Interviewer: The target is a polymer-forming cytoskeletal protein: MNTIIINGQRFNTSGNNISVTNNQVIVDGKVVQGNLSGIVEVKFEGDLASLKCNGSATVNGNVFGSVNAGGSVDCGDVGKNIDAGGSVTCGFVGGNIDAGGSVRYKK

The starting nanobody, numbered sequentially along its chain, is: DVQLVESGGGLVQPGGSLRLSCAASGFTSSDYTMGWFRQAPGKEREFIGGIIVKIGSTYYAVSVKGRFTISRDNSKNTLYLQMNSLRPEDTAVYYCAAGSYKSAGDNGEADYWGQGTLVTVSS

Computed backbone of the complex, before any changes:
């Protein structure tokens, strides 16, 4: 089980494909949290297959696929792309980084 | 055309080991990821682990960390999955998958999939 934090609220999950759409948090294709409003921040401890959210994202781990965030992104290595509305702090990124703010590499 | 061909599946006893291979062809550069997924009957497809080909970094799902090892032979463009300490719950069809950095759209995980190889862990 890995820890996921959604707007400060802690959950445990075994999934690693995270999407926030239509005021819902979806993990591995299943809704795990509904009735959210406004900007949703995601923090995850571990490696992910992918991440999509409308707020900031912090991943203490690496992402096999892509990261899409409405706000800032702080993560390890990313196998495909990062698309962020704010700043990006990351490791290696195999594809493209599209950031609204600055980009800073951890290595 | 990109093609991924898995091999090495079979029947193995609990506690045993098995090595899967995925031969890849049709890539024009090293700008891609490769990984392993599995799907047991009646369940959603599960990410097992992967590698960023360009830098060699490997990643694992918590369910297999410490038991499974991903490696790659760059000269043969072949991905391996070494599975040790196998359990009945590891029974599934195992898929090789790849993601291109140039892929359009943001599907999140992977763009290309193999046909799968069955692994059965049973006494």
């Amino acid at each position: 089980m890995n820890t996921i934090i959604i707007n400060g609220q802690r959950f445990n999950t075994s999934g690693n494909n995270i999407s926030v759409t239509n005021n819902q948090v979806i993990v591995d294709g299943k809704v795990v949290q509904g009735n959210l409003s406004g900007i949703v921040e995601v923090k995850f401890e571990g490696d992910l297959a992918s991440l999509k959210c409308n707020g900031s994202a912090t991943v203490n781990g690496n992402v096999f696929g892509s990261v899409n965030a409405g706000g800032s992104v702080d993560c390890g290595d990313v196998g495909k792309n990062i698309d962020a509305g704010g700043s990006v702090t990351c490791g290696f990124v195999g594809g493209n980084i599209d950031a609204g703010g600055s980009v800073r590499y951890k290595k | 055309d990109v093609q991924l061909v898995e091999s090495g599946g079979g029947l193995v006893q609990p506690g045993g080991s098995l090595r899967l291979s995925c031969a890849a062809s049709g890539f024009t550069s090293s700008d891609y990821t490769m990984g392993w997924f599995r799907q047991a009957p009646g369940k959603e497809r599960e990410f097992i682990g992967g590698i960023i080909v360009k830098i060699g970094s490997t990643y694992y799902a918590v369910s297999v960390k410490g038991r499974f090892t991903i490696s790659r032979d760059n000269s043969k463009n072949t991905l391996y999955l070494q599975m040790n300490s196998l359990r009945p719950e590891d029974t599934a069809v195992y898929y090789c998958a790849a993601g291109s950095y140039k892929s359009a759209g943001d599907n999140g995980e992977a763009d290309y999939w193999g046909q799968g190889t069955l692994v059965t862990v049973s006494s």

Designer: Every structure and binding verdict here is computed, not measured.

Interviewer: Does the nanobody with Y101Q and G108D, both in CDR3, bind more or less avidly?

Designer: About equally, by prediction, so the starting design remains the incumbent. Glutamine rests against target G94 and G95 as tyrosine does. Position 108 trades a hydrogen bond with target S66's backbone for a backbone hydrogen bond to target K80.

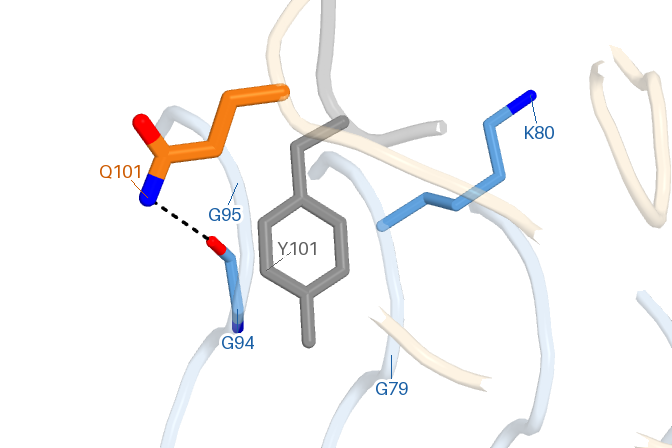
Y101Q beside target G94 and G95, with the old side chain gray, the new one orange and target residues blue. The close-ups each come from a single predicted structure, whose polar contacts are dashed; the text counts only contacts that most of the models share.

Interviewer: Tell me plainly whether G108F helps or harms.

Designer: It harms predicted binding. Glycine pairs backbone to backbone with target S66, whereas the variant has no reliable placement. The ring may be too bulky for so close an approach.

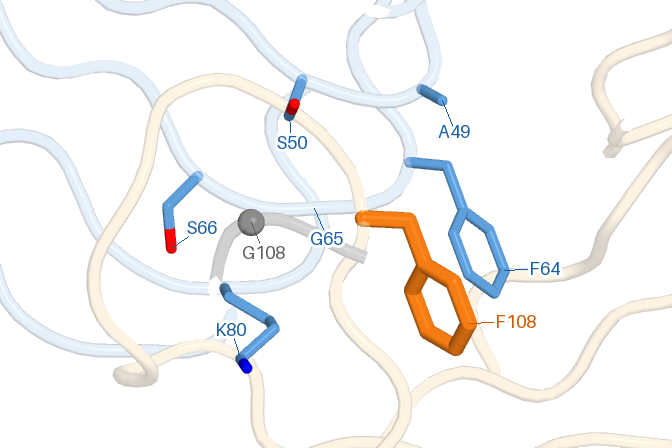
G108F laid onto the earlier pose, near target F64, S66 and K80.

Interviewer: Rate I52R with Y59F, in CDR2, for affinity.

Designer: Negative, by prediction. Isoleucine lies against target G79 and F92, and tyrosine against target D47 and N62. The variant's pose is uncertain. Putting a charge on a nonpolar patch or removing the hydroxyl could be responsible.

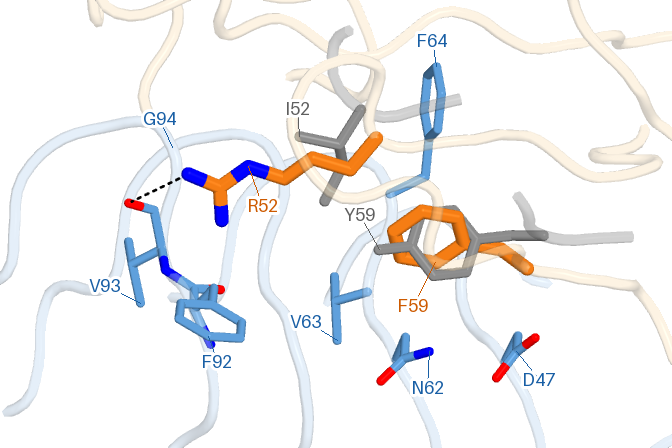
I52R and Y59F with target D47, N62 and F92.

Interviewer: Good or bad for binding: Y101E with E109N, in CDR3?

Designer: Neither, as modelled. Position 101 keeps target G95 but loses G94. At 109, glutamate hydrogen-bonds to target N17 and leans on A49, while asparagine only grazes them, suggesting that bond is dispensable.

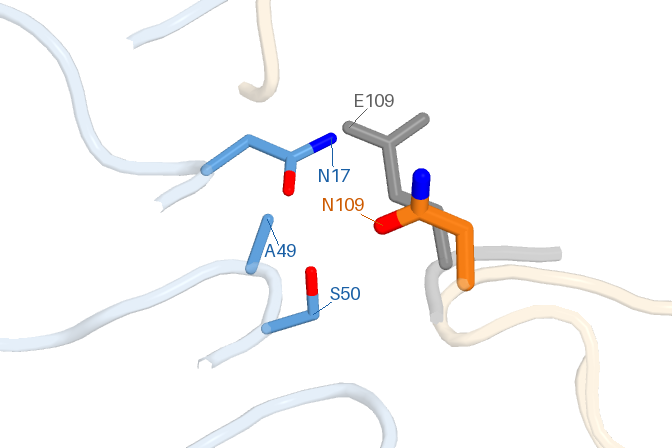
E109N near target N17, A49 and S50.

Interviewer: Does T33N, in CDR1, bind more or less avidly than the incumbent?

Designer: About equally in the prediction, so it isn't kept. Asparagine retains threonine's packing against target F64 and G79 and adds a hydrogen bond to G79's backbone. Binder Y59 also gains one to target D77, so extra bonds don't guarantee improvement.

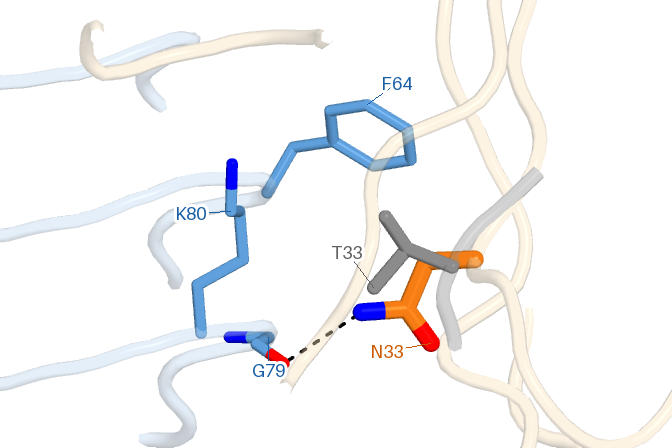
T33N beside target F64, G79 and K80.

Interviewer: Does K54W in CDR2, with E109Q, help or harm?

Designer: It harms predicted binding severely. In the incumbent, lysine lies against target F92 and glutamate bonds to target N17. The variant has no dependable pose, and I can't separate the two mutations.

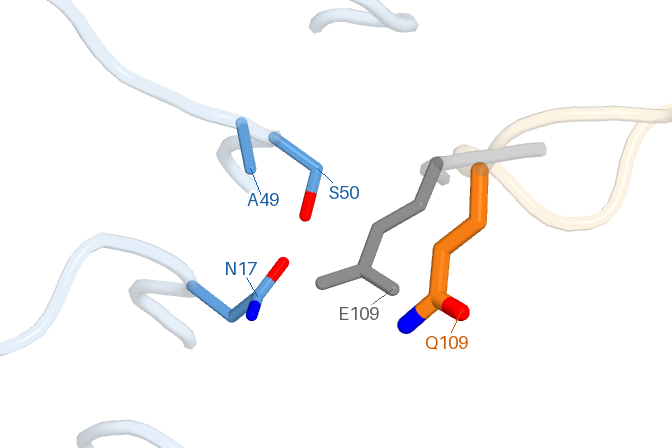
E109Q near target N17, A49 and S50.

Interviewer: Positive, negative or null for affinity: D106L with G108N, in CDR3?

Designer: Null is the expectation. Aspartate 106 just brushes target S66, and leucine finds no lasting partner. Asparagine 108 preserves the backbone pairing with S66 and packs against it, while binder N107 gains a backbone hydrogen bond to target K80. Neither mutation is kept.

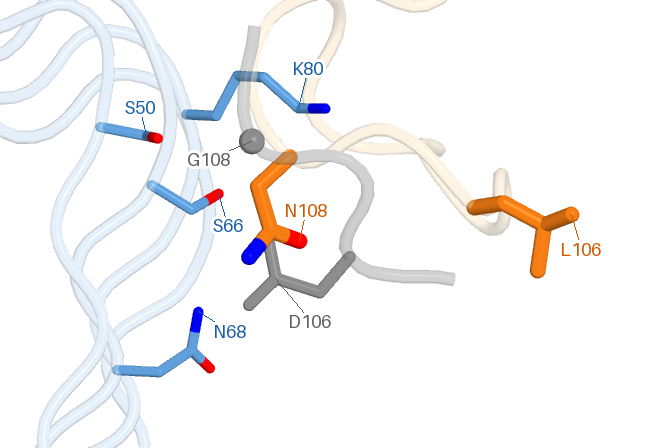
D106L and G108N near target S66, N68 and K80.

Interviewer: Is G108E good or bad?

Designer: Bad for predicted binding. Glycine's pairing with target S66 gives way to an uncertain pose. Aspartate and asparagine are tolerated here, albeit alongside other mutations, while glutamate and phenylalanine aren't, so I suspect size matters more than charge.

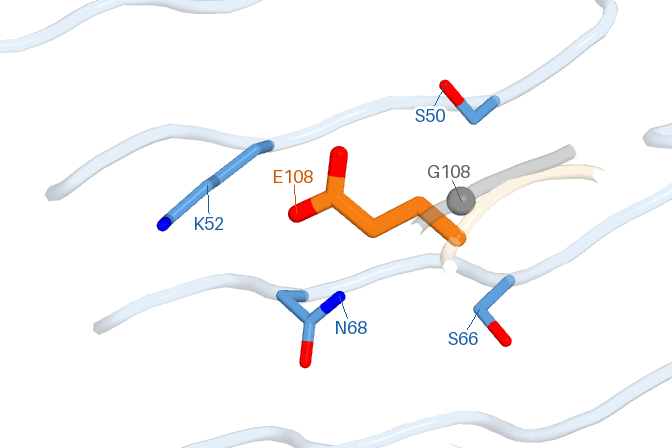
G108E near target S50, K52, S66 and N68.

Interviewer: With S103Q and E109R in CDR3, is binding more or less avid?

Designer: Far less avid, as computed, with no trustworthy pose. Serine has no steady contact to lose, and arginine reverses the charge beside target N17 and A49. Either larger side chain might be hard to accommodate.

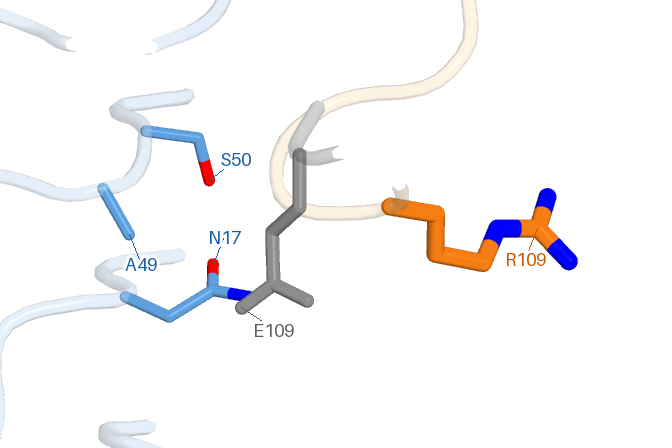
E109R laid onto the earlier pose, near target N17, A49 and S50.

Interviewer: Tell me whether D111T, in CDR3, helps or harms.

Designer: It harms, the prediction says. Aspartate forms a salt bridge with target K80. Neutral threonine can't replace that charge pairing, which may be why the variant's placement is doubtful.

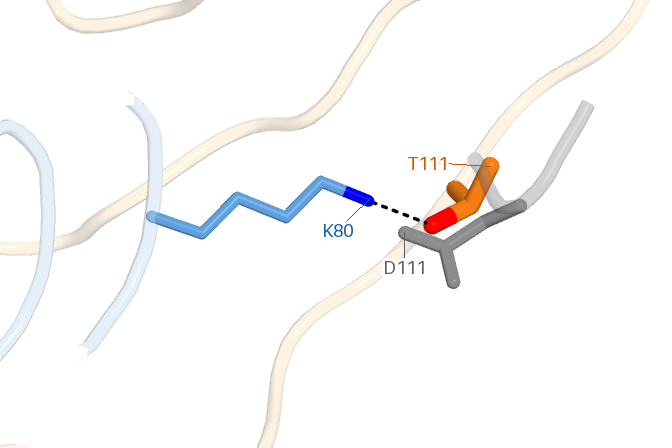
D111T beside target K80.

Interviewer: How do you rate T33F in CDR1 with S100T in CDR3?

Designer: Negative for expected affinity. Threonine 33 fits against target F64 and G79, and serine 100 skims target K80. Both mutations add bulk, so crowding is plausible, but the variant's placement is too uncertain to tell.

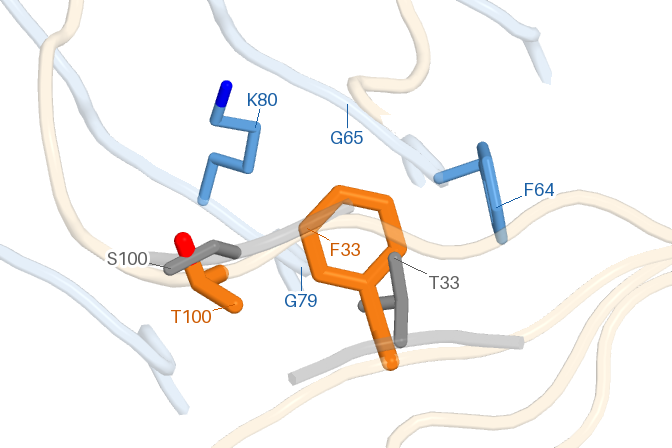
T33F and S100T with target F64, G79 and K80.

Interviewer: Good or bad: G50S, in CDR2?

Designer: Bad, as modelled. Glycine makes only glancing contact with target F64, yet serine leaves the pose unresolved. There may be no room for a side chain.

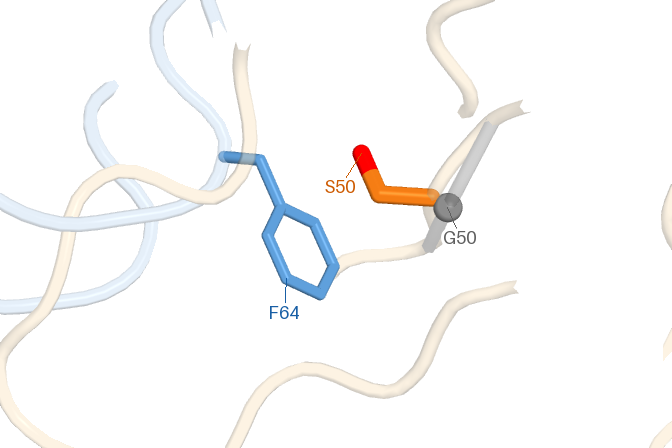
G50S laid onto the earlier pose, beside target F64.

Interviewer: Does the D111Y variant bind more or less avidly?

Designer: Less avidly, by prediction, and its pose is unsettled. Like threonine, tyrosine lacks the charge for aspartate's salt bridge with target K80. Two such different replacements faring worse suggests that the charge matters.

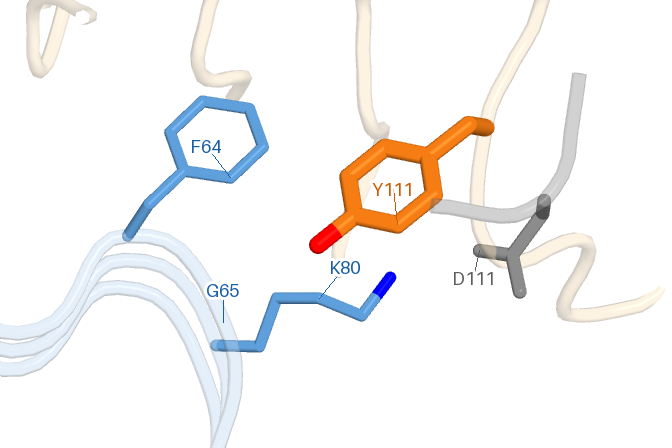
D111Y near target F64, G65 and K80.

Interviewer: Plainly, does G50P help or harm?

Designer: It harms predicted binding greatly, leaving no reliable pose. Proline adds bulk where glycine approaches target F64 and also restricts the backbone, which could explain a larger penalty than serine's.

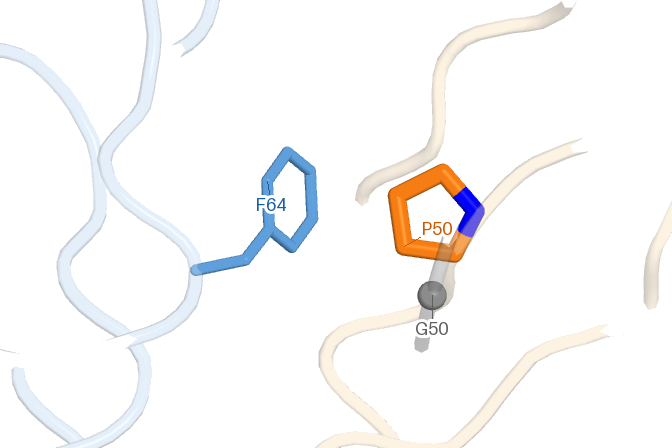
G50P beside target F64.

Interviewer: Rate M34W in CDR1, together with Y101Q, for affinity.

Designer: Positive, as computed, and this becomes the incumbent. Tryptophan only grazes target F64, as methionine does, and glutamine keeps tyrosine's contacts with target G94 and G95. The gains lie elsewhere: binder T33 hydrogen-bonds to the backbone of target F64, and binder I52 reaches target D77. Tryptophan may shift the neighbouring loops, but no round tests either mutation alone.

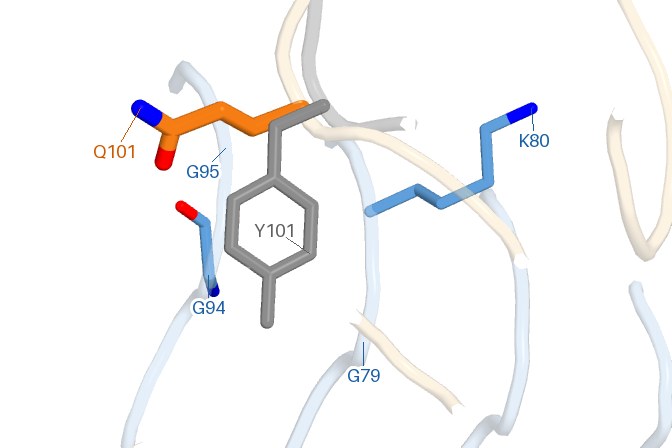
Y101Q with target G79, K80, G94 and G95.

Interviewer: Good or bad for binding: G99D with E109H, in CDR3?

Designer: Good, by prediction, so both join the incumbent. Glycine 99 hardly reaches target K80, whereas aspartate lies against it and forms a salt bridge. Histidine gives up glutamate's contacts with target N17 and A49 and finds no steady partner. Binder K102 now meets target G95 and N96, and binder F47 meets target L48. The previous round's T33 and I52 gains disappear, as does binder F37's contact with target F64. The new charge pair plausibly outweighs those losses, though the mutations aren't separated.

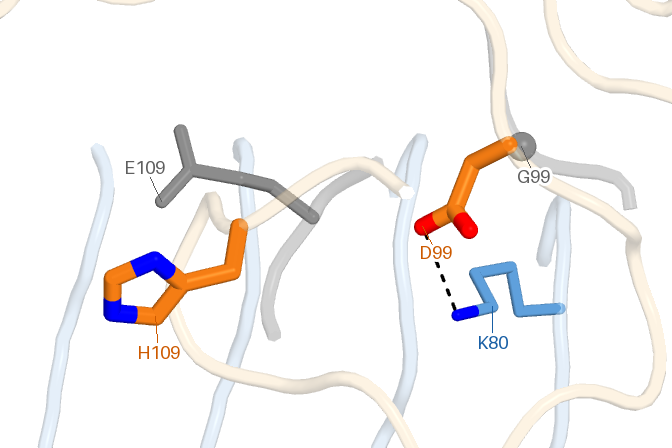
G99D and E109H with target K80, the old binder laid onto the new pose.

Interviewer: Does the Y59S variant bind more or less avidly than the incumbent?

Designer: More avidly, as modelled, and it is kept. In the incumbent, tyrosine spreads over target D47, N62, F64 and D77 and hydrogen-bonds to D77. Serine retains only D47. However, binder S57 gains hydrogen bonds to target N62 and D77, and binder I52 regains D77, while binder F47 loses target L48. I infer that removing the ring lets CDR2 settle closer to this polar patch.

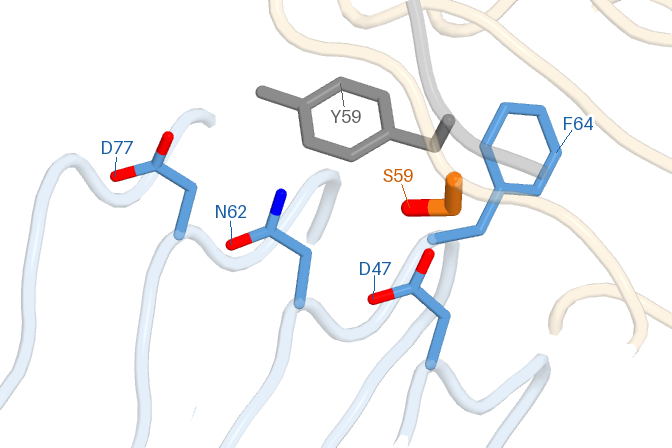
Y59S with target D47, N62, F64 and D77.

Interviewer: Which design is best overall?

Designer: The one carrying M34W, Y59S, G99D, Y101Q and E109H. Its predicted binding is far better than the starting design's, and its interface is modelled with confidence. Its sequence is: DVQLVESGGGLVQPGGSLRLSCAASGFTSSDYTWGWFRQAPGKEREFIGGIIVKIGSTSYAVSVKGRFTISRDNSKNTLYLQMNSLRPEDTAVYYCAADSQKSAGDNGHADYWGQGTLVTVSS

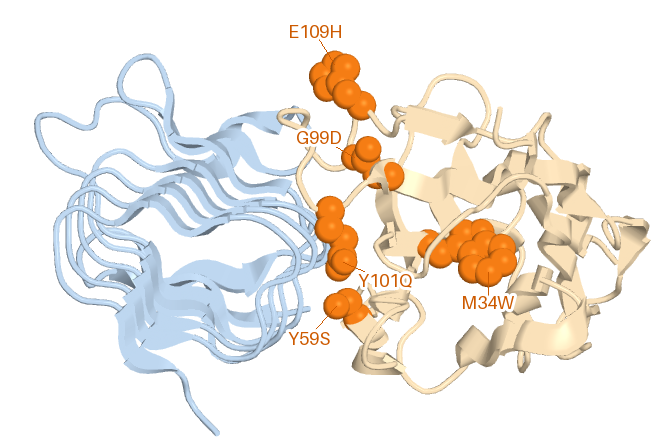
The final complex, with the target pale blue, the binder pale orange and the side chains that differ from the start as orange spheres.

Interviewer: What does this target want from a binder?

Designer: The predictions favor covering two aromatic residues: target F64 with binder F47 and a compact threonine or asparagine at 33, and target F92 with binder I52, K54 and I55. They favor negative charge near target K80, with aspartate at binder position 99. Aspartate 111 seems worth keeping too, although its salt bridge isn't among the final design's main contacts.

In CDR2, they favor small polar residues, with serine at 59 and binder S57 bonding to target N62 and D77. Tryptophan 34 is favored together with glutamine 101, which ends up bonding to target G79's backbone. Binder position 109 can do without its bond to target N17.

The predictions argue against replacing binder G50, putting a long or bulky side chain at 108, or removing the charge at 111. Arginine at 52 or 109, glutamine at 109 and large rings at 33 or 54 are also suspect, though each appears only alongside another mutation.